Side-chain changes in a minibinder against mycothiol acetyltransferase

The binder covered a short helix of mycothiol acetyltransferase from the Terrabacteria group, along with the proline-rich loops and short strands beside it. This surface mixed exposed hydrophobic side chains, charged residues and accessible backbone. All structures and effects described here came from prediction rather than measurement, and real binding may differ.

Target sequence: MKTGCEYRIRPFVDADHSWAAALLTEYWGSCVIATRGRLVDAMSLPALVAVDGGGDESVGLVTYEMRSDECEIVTLNSLRPREGIGRALLTAVMGRAREAGASRVWLITTNDNVPAIRFYQGAGFRIVAIHRDAVTAARRLKPEIPLFGEGGTPIKDEIELELKVGL

Starting binder: MRRIYTFKVKFEGEYALVNYGYESGDKVISREEKAKNENFYEAMRAFLDSFKDDPNARITIEREGDELVIRIEVE

Here is the predicted structure of the unmutated complex.
């Protein structure tokens, strides 16, 4: 039994900056995220960090934005898949959204990102919209977006998932 | 600010070998991608269509050697 597999979720602090910037660049090509016709600097958003309870190693990051009465998850990254880090970060964001009075937490992923779709559906999120060709349009503004995903699938659609916050 | 998107394409049987480039100021991107011809045409048609109402976009298609070169310049 691993007694050191617990993770702490804490607010992002300035000391996390260079680590988070490198992580976001590695995963998304830059710190700027294209979502629903906007370019968003993920480094300027509220964020939570997952830290290995047995050490001080940062092992996950979630960035999110409160707008009106909604919370958008802009990025979510786990460095140790299938260890519950993604779920722990998601649970923490849901708590922040609830405290802020948000009516829903939502996110955008791409049509080729089946692992993300599976993860969020497993956490109770539902697909509420398919924005056809929205990624194709976003590529005009964020050219780092690849043309094709795994298996040669054109990356072109935004998939919107949401989980309503209980009221 | 001027942005240039370049697609250099070789068609080999049922596949398109695509060298994708982007330039804007100091930002330069280059990557190679491969897909079946039909997937390349779908992606390219959608991308070109996204510029259809942009009066500042210039689209050119030229053959350079054995490559098809699609260039989109936006002023």
């Amino acid at each position: 039994m691993k007694t050191g597999c617990e993770y702490r979720i804490r607010p992002f602090v300035d000391a996390d900056h260079s680590w988070a910037a490198a992580l976001l660049t590695e995963y998304w090509g830059s710190c700027v995220i294209a979502t629903r016709g906007r370019l968003v600097d993920a480094m300027s958003l509220p964020a939570l960090v997952a830290v290995d309870g047995g050490g001080d190693e940062s092992v996950g990051l979630v960035t999110y934005e409160m707008r009106s009465d909604e919370c958008e998850i802009v990025t979510l990254n786990s460095l140790r898949p299938r260890e519950g880090i993604g779920r722990a970060l998601l649970t923490a964001v849901m708590g922040r959204a609830r405290e802020a009075g948000a009516s829903r937490v939502w996110l955008i992923t791409t049509n080729d990102n089946v692992p993300a779709i599976r993860f969020y559906q497993g956490a109770g999120f539902r697909i509420v919209a398919i924005h056809r060709d929205a990624v194709t349009a976003a590529r005009r503004l964020k050219p780092e977006i690849p043309l094709f995903g795994e298996g040669g699938t054109p990356i072109k659609d935004e998939i919107e998932l949401e989980l309503k916050v209980g009221l | 600010m001027r942005r240039i998107y370049t697609f250099k394409v070789k068609f080999e049987g049922e596949y398109a070998l695509v060298n994708y480039g982007y330039e804007s100021g100091d930002k330069v991107i280059s990557r190679e991608e491969k897909a079946k011809n039909e997937n390349f045409y779908e992606a390219m048609r959608a991308f070109l269509d996204s510029f259809k109402d942009d009066p500042n976009a210039r689209i050119t298609i030229e053959r350079e050697g054995d490559e098809l070169v699609i260039r989109i310049e936006v002023e």

The 75-residue minibinder met the target with three strands, a helix and a loop. Residues numbered above 75 belong to the target, and the others named here to the binder. Each mutant was compared with the parent sequence, the best design up to that point.

1. The mutant had leucine in place of Tyr22, tyrosine in place of Glu33 and serine in place of Ala35. Tyr22, on strand 2, had rested on target Pro143. On strand 3, Glu33 had hydrogen-bonded to the backbone of Leu147 and Phe148, and Ala35 had touched Phe148. With these changes adopted, the binder was predicted to bind more loosely. It could not be placed reliably, and no single change could be blamed.

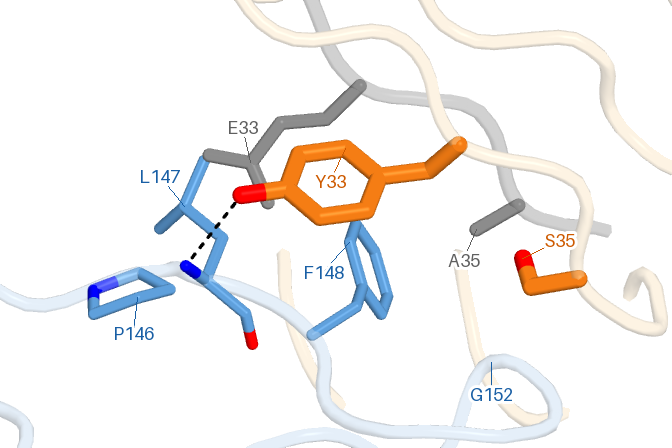
Tyrosine in place of Glu33 and serine in place of Ala35 near target Leu147 and Phe148, with old side chains gray, new ones orange and target residues blue. The close-ups each come from a single predicted structure, whose polar contacts are dashed; some don't hold up in repeat predictions, and the text doesn't count them.

2. Arginine went in place of Glu33 and glutamate in place of Asn39, a helix residue that had hydrogen-bonded to the backbone of target Gly152 and touched Pro154. As modeled, the pair appeared to impair binding severely. No dependable complex emerged, perhaps because both backbone-binding side chains were replaced at once.

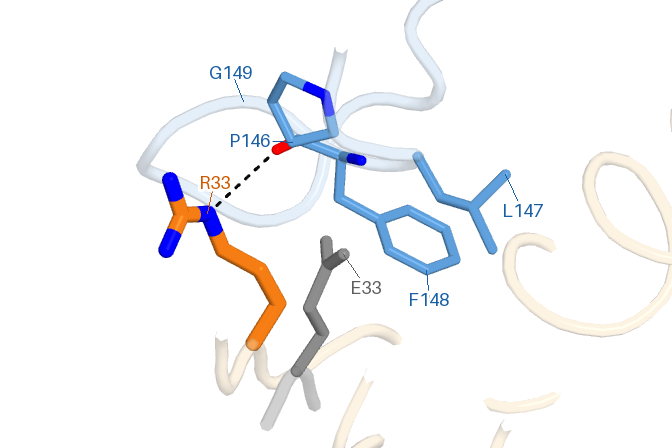
Arginine in place of Glu33, near target Leu147 and Phe148.

3. The only change was alanine in place of Glu33, which had held the target backbone at Leu147 and Phe148. It yielded a looser predicted binder. Ala33 still touched Phe148, but a methyl group cannot hydrogen-bond. That loss probably outweighed a new salt bridge between binder Arg45 and target Asp133.

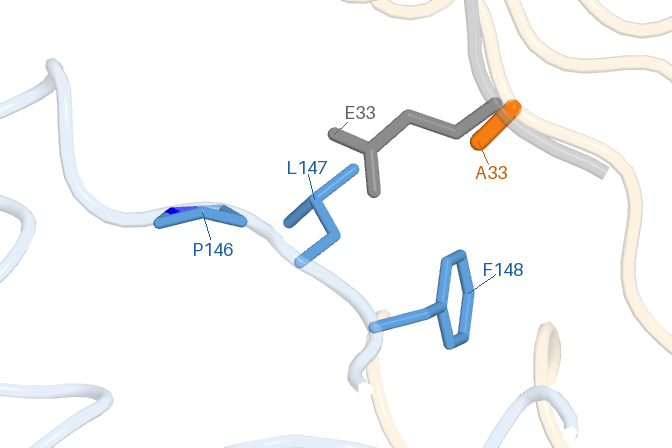
Alanine in place of Glu33, beside target Leu147 and Phe148.

4. The mutant carried serine in place of Ala46, a helix residue that had only grazed target Asp133 and Thr136. The prediction marked this as a roughly neutral change, and the parent sequence stayed. The hydroxyl hydrogen-bonded to both residues, but may only have repaid the cost of shedding water.

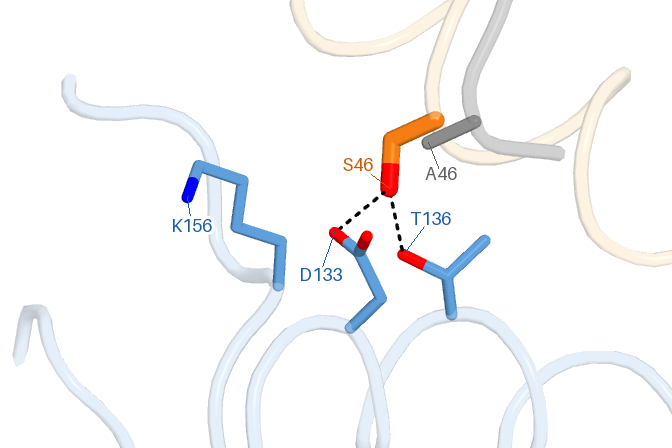
Serine in place of Ala46, among target Asp133, Thr136 and Lys156.

5. Tryptophan went in place of Phe7, lysine in place of Glu33 and alanine in place of Glu42. Phe7, on strand 1, had leaned on target Leu147, Glu33 had bonded to the neighboring backbone, and Glu42, on the helix, had formed a salt bridge with Lys156. This version was expected to bind far more loosely, and its position was uncertain. Lysine cannot accept hydrogen bonds as glutamate does, though the other changes may also have hurt.

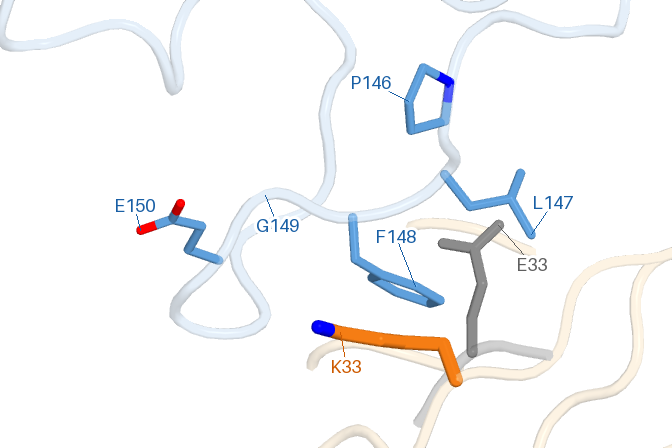
Lysine in place of Glu33, near target Pro146, Leu147 and Phe148.

6. The changes were leucine in place of Ile29, which had lain against target Pro143 and Glu144 from strand 3, and lysine in place of Phe47, which had covered Thr136 and Arg139 from the helix. In the model they greatly impaired binding, leaving no trustworthy arrangement. A positive charge near target Arg139 and Arg140 was a plausible cause, but was not tested alone.

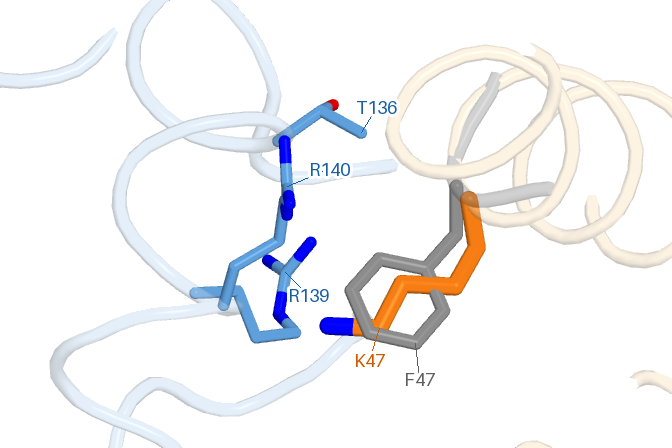
Lysine in place of Phe47, overlaid on the parent's pose beside target Thr136, Arg139 and Arg140.

7. The mutant combined tryptophan in place of Tyr5, valine in place of Ile29 and serine in place of Ala46. Tyr5, on strand 1, had touched target Arg140 and bonded to its backbone. Ile29 had met Pro143 and Glu144, while Ala46 had skimmed Asp133 and Thr136. The combination yielded a tighter predicted binder and became the parent sequence. Trp5 lay against Arg140 without the hydrogen bond, Val29 made only slight contact, and Ser46 bonded to Asp133 and Thr136. Serine alone had been neutral, so the broader ring against arginine may have helped, though it was never isolated.

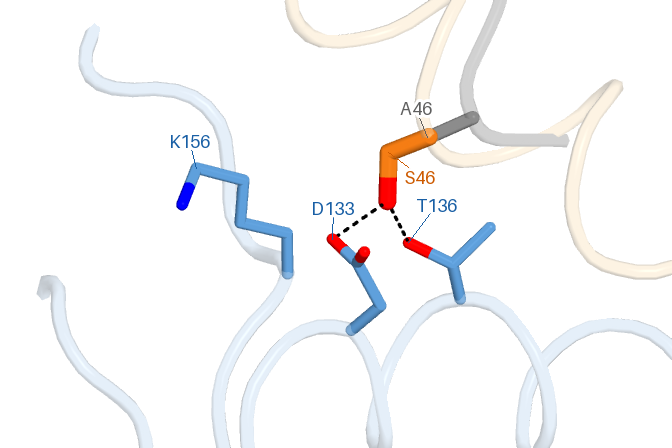
Serine in place of Ala46, with target Asp133, Thr136 and Lys156.

8. Lysine went in place of Gly21, a strand 2 residue with no lasting target contact, and glutamine in place of Phe47, which had rested on target Thr136 and Arg139. The pair was a predicted upgrade and was carried forward. Gln47 hydrogen-bonded to the Thr136 backbone and to Arg139, suggesting that a neutral amide suited this polar patch. Lys21 stayed off the target but might have steadied its strand, so the credit could not be divided.

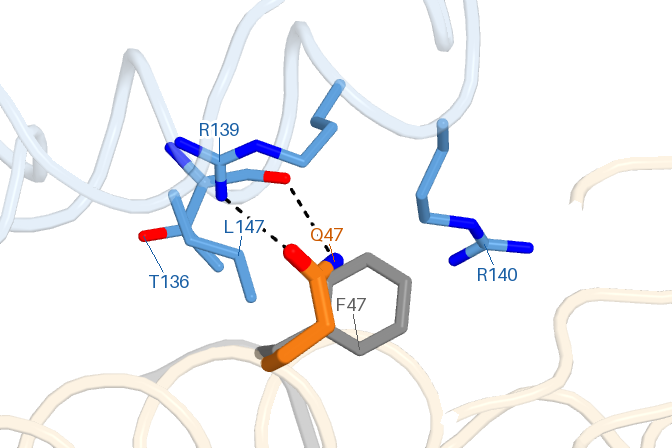
Glutamine in place of Phe47, facing target Thr136 and Arg139.

9. The mutant had asparagine in place of Lys27, leucine in place of Phe40 and arginine in place of Ser46. Lys27, on strand 3, had formed a salt bridge with target Glu144. Phe40, on the helix, had touched Phe148, and Ser46 had bonded to Asp133 and Thr136. Once these changes were made, the computed binding was looser. Leu40 still met Phe148, but Asn27 lost the bridge. Arg46 paired with Asp133 while bringing a positive charge near Lys156, which may have offset that pairing.

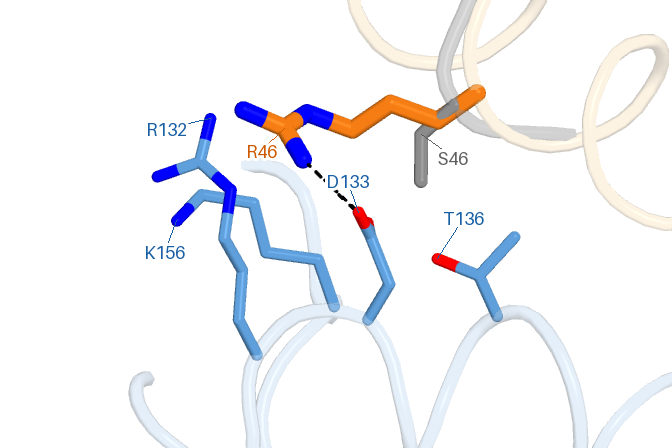
Arginine in place of Ser46, near target Asp133, Thr136 and Lys156.

10. The single change was phenylalanine in place of Tyr20, a strand 2 residue that had hydrogen-bonded to the backbone of target Pro143. It appeared to enhance binding in the model and entered the parent sequence. Phe20 lay against the proline, and binder Gln47 gained contact with Arg139. Nonpolar contact apparently served this position better than the hydroxyl had.

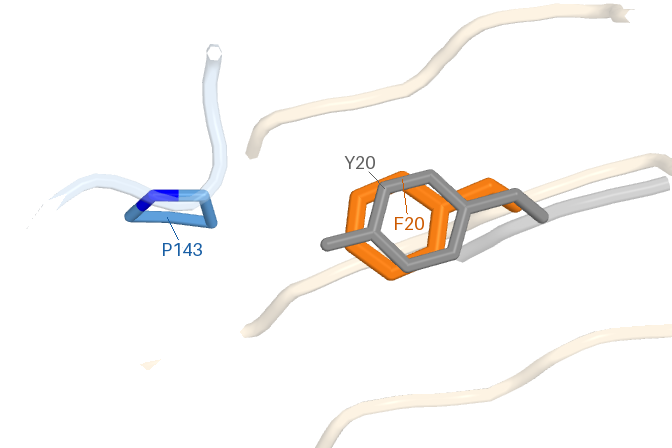
Phenylalanine in place of Tyr20, against target Pro143.

11. Tyrosine went in place of Arg31, isoleucine in place of Lys34 and tryptophan in place of Phe40. From strand 3, Arg31 had bonded to the backbone of target Pro143 and Ile145 and touched Pro146. Lys34 had only brushed Phe148, whereas Phe40 had sat against it. These changes yielded a much looser predicted binder with no settled placement. Lost backbone bonds or crowding at Phe148 could each have been responsible.

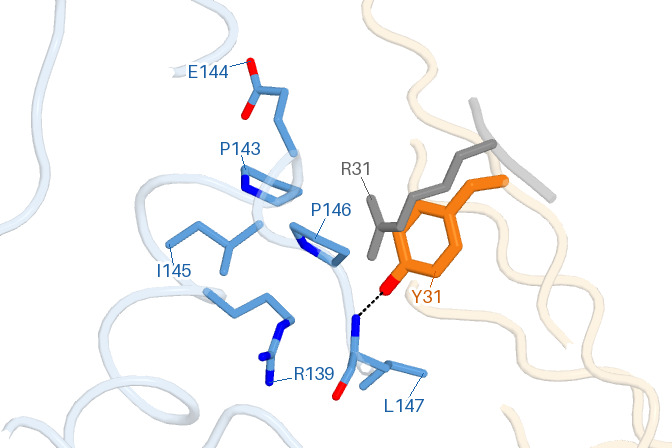
Tyrosine in place of Arg31, along the target loop from Pro143 to Leu147.

12. The mutant had asparagine in place of Lys27, the partner of target Glu144, and tyrosine in place of Ser46, which had bonded to Asp133 and Thr136. The prediction was a large downgrade. The salt bridge vanished, and Tyr46 pressed against Asp133 and Lys156 without serine's hydrogen bonds. Position 46 seemed to prefer small residues, although both bulky replacements had come with Asn27.

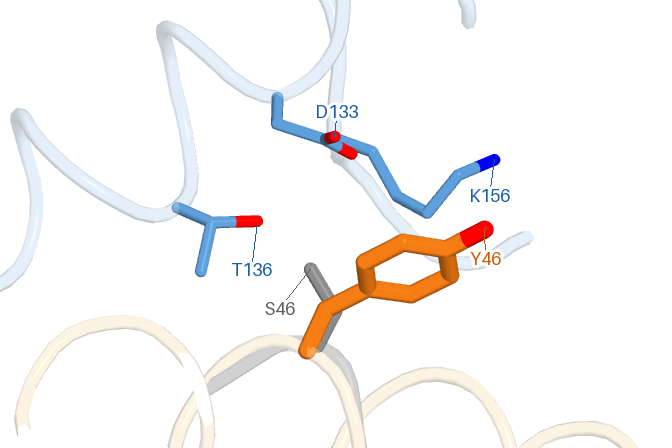
Tyrosine in place of Ser46, beside target Asp133, Thr136 and Lys156.

13. Tryptophan went in place of Ala35, whose methyl group had touched target Phe148. With this change, the binder was expected to hold the target far more loosely. No reliable complex was found, probably because the space beside Phe148 could not take so large a ring.

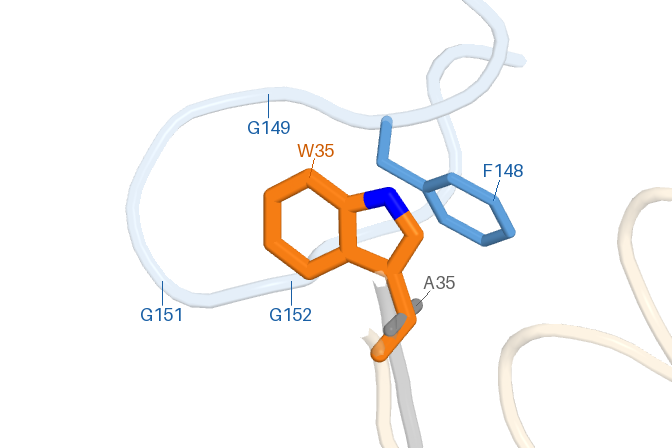
Tryptophan in place of Ala35, near target Phe148, Gly151 and Gly152.

14. Isoleucine went back in place of Val29, which by then rested on target Pro143 and Glu144. Modeled binding appeared essentially unaffected, and valine stayed. Ile29 met the same residues while binder Phe20 lost contact with Pro143, so the extra carbon may simply have redistributed the packing.

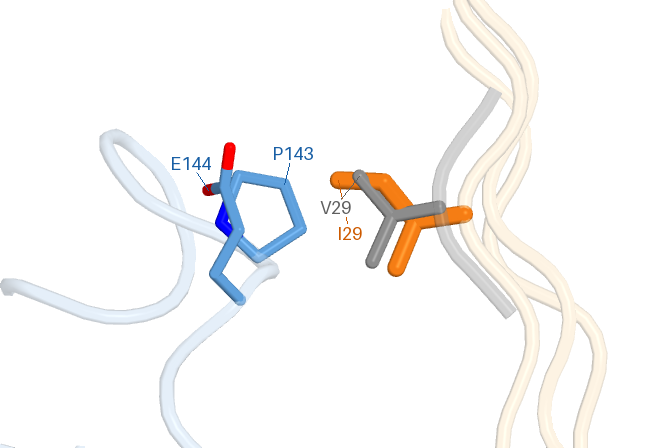
Isoleucine in place of Val29, beside target Pro143 and Glu144.

15. The sole change was tyrosine in place of Glu33, which had lain along target Pro146 to Phe148 and bonded to the backbone of Leu147 and Phe148. It yielded a looser predicted binder. Tyr33 kept the packing and the Leu147 bond but lost the bond to Phe148, and binder Phe20 and Arg31 lost their hold on Pro143. A carboxylate seemed better shaped to span this backbone.

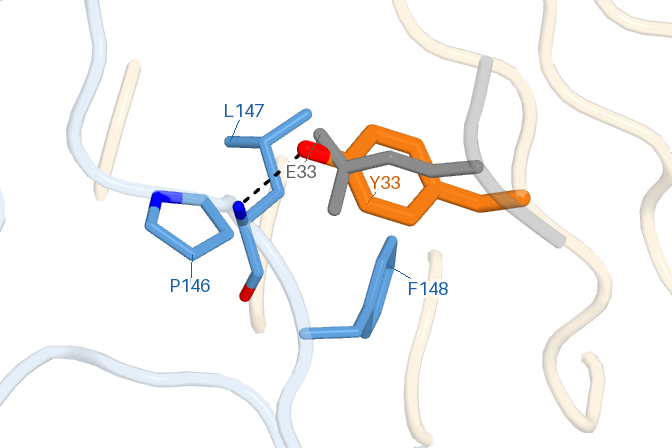
Tyrosine in place of Glu33, along target Pro146, Leu147 and Phe148.

16. The mutant carried aspartate in place of Trp5, methionine in place of Tyr22 and threonine in place of Asn39. The old residues had touched target Arg140, Pro143 and Pro154 respectively, and Asn39 had bonded to the Gly152 backbone. The set was a predicted downgrade. Asp5 met Pro143 instead of pairing with Arg140, Met22 stayed on Pro143, and Thr39 touched Phe148 and Pro154 without the Gly152 bond. Losing that bond or the ring on Arg140 may have mattered.

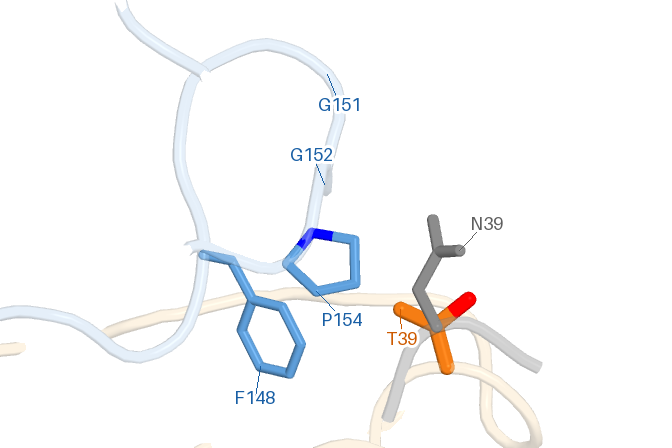
Threonine in place of Asn39, near target Phe148, Gly152 and Pro154.

17. Phenylalanine went in place of Tyr22, which had rested on target Pro143, and arginine in place of Lys34, at the fringe of Phe148. The mutant was predicted to bind about as before and was not kept. Both contacts persisted, suggesting that the Tyr22 hydroxyl contributed little.

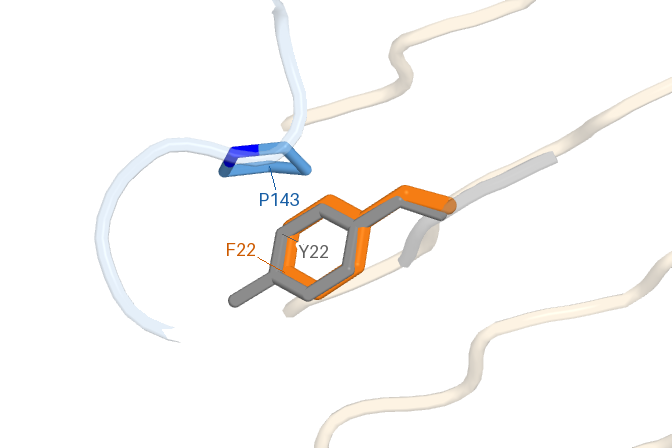
Phenylalanine in place of Tyr22, against target Pro143.

18. The changes were valine in place of Arg3, on strand 1 near the like charge of target Arg140, and arginine in place of Lys27, the partner of Glu144. Modeled binding appeared about the same, so the parent sequence stood. Val3 made no lasting contact, while Arg27 kept the salt bridge and touched Pro143. Either positive residue seemed adequate at position 27, and removing the nearby repulsion at position 3 brought no evident benefit.

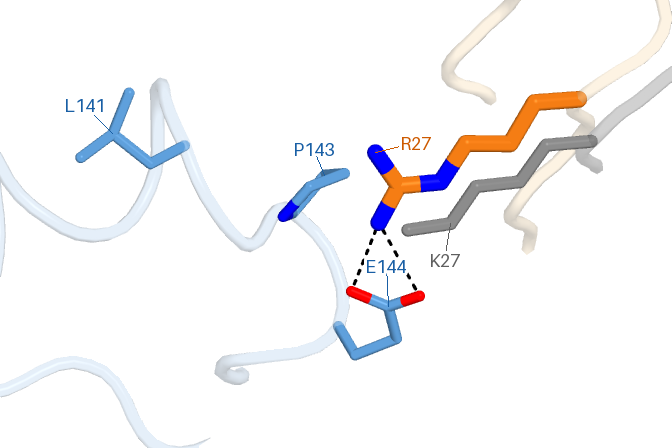
Arginine in place of Lys27, near target Pro143 and Glu144.

The best design was mutant 10, which carried Trp5, Phe20, Lys21, Val29, Ser46 and Gln47. Its interface was modeled with confidence, and it was predicted to bind far better than the starting binder.

Final binder: MRRIWTFKVKFEGEYALVNFKYESGDKVVSREEKAKNENFYEAMRSQLDSFKDDPNARITIEREGDELVIRIEVE

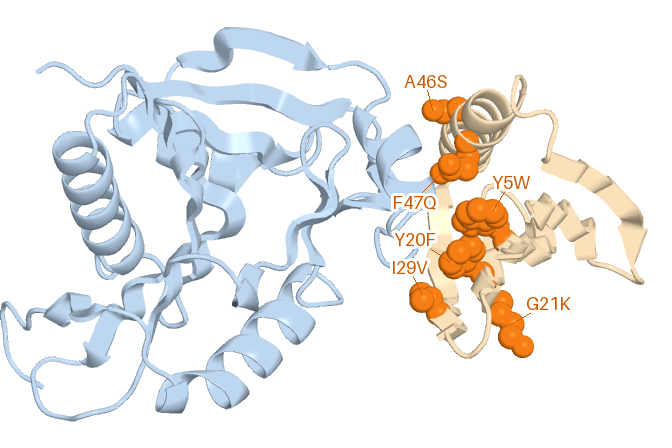
The final complex, with the target pale blue, the binder pale orange and side chains that differ from the start as orange spheres.

The predictions favored a binder that gripped the target's exposed backbone and covered the hydrophobic residues beside it. Glu33 had the clearest support, since every mutant replacing it fared worse. Arg31 and Asn39 also bonded to backbone, though neither was changed alone. Target Phe148 was met by a small Ala35, with Phe40 and Ala43 alongside, and Leu147 by Phe7. Pro143 suited phenylalanine at binder position 20, either phenylalanine or tyrosine at 22, and valine or isoleucine at 29.

At the target's helix, the favored design set Trp5 and Phe51 against Arg140, neutral Gln47 against Thr136 and Arg139, and a small residue at 46. Complementary charges completed the interface: lysine or arginine at 27 for target Glu144, Glu42 for Lys156, and Asp54 for Arg140. The predictions argued against replacing Glu33 or putting bulk at 35. Less directly, from combined changes, they discouraged large residues at 46, lysine at 47 and loss of the positive charge at 27.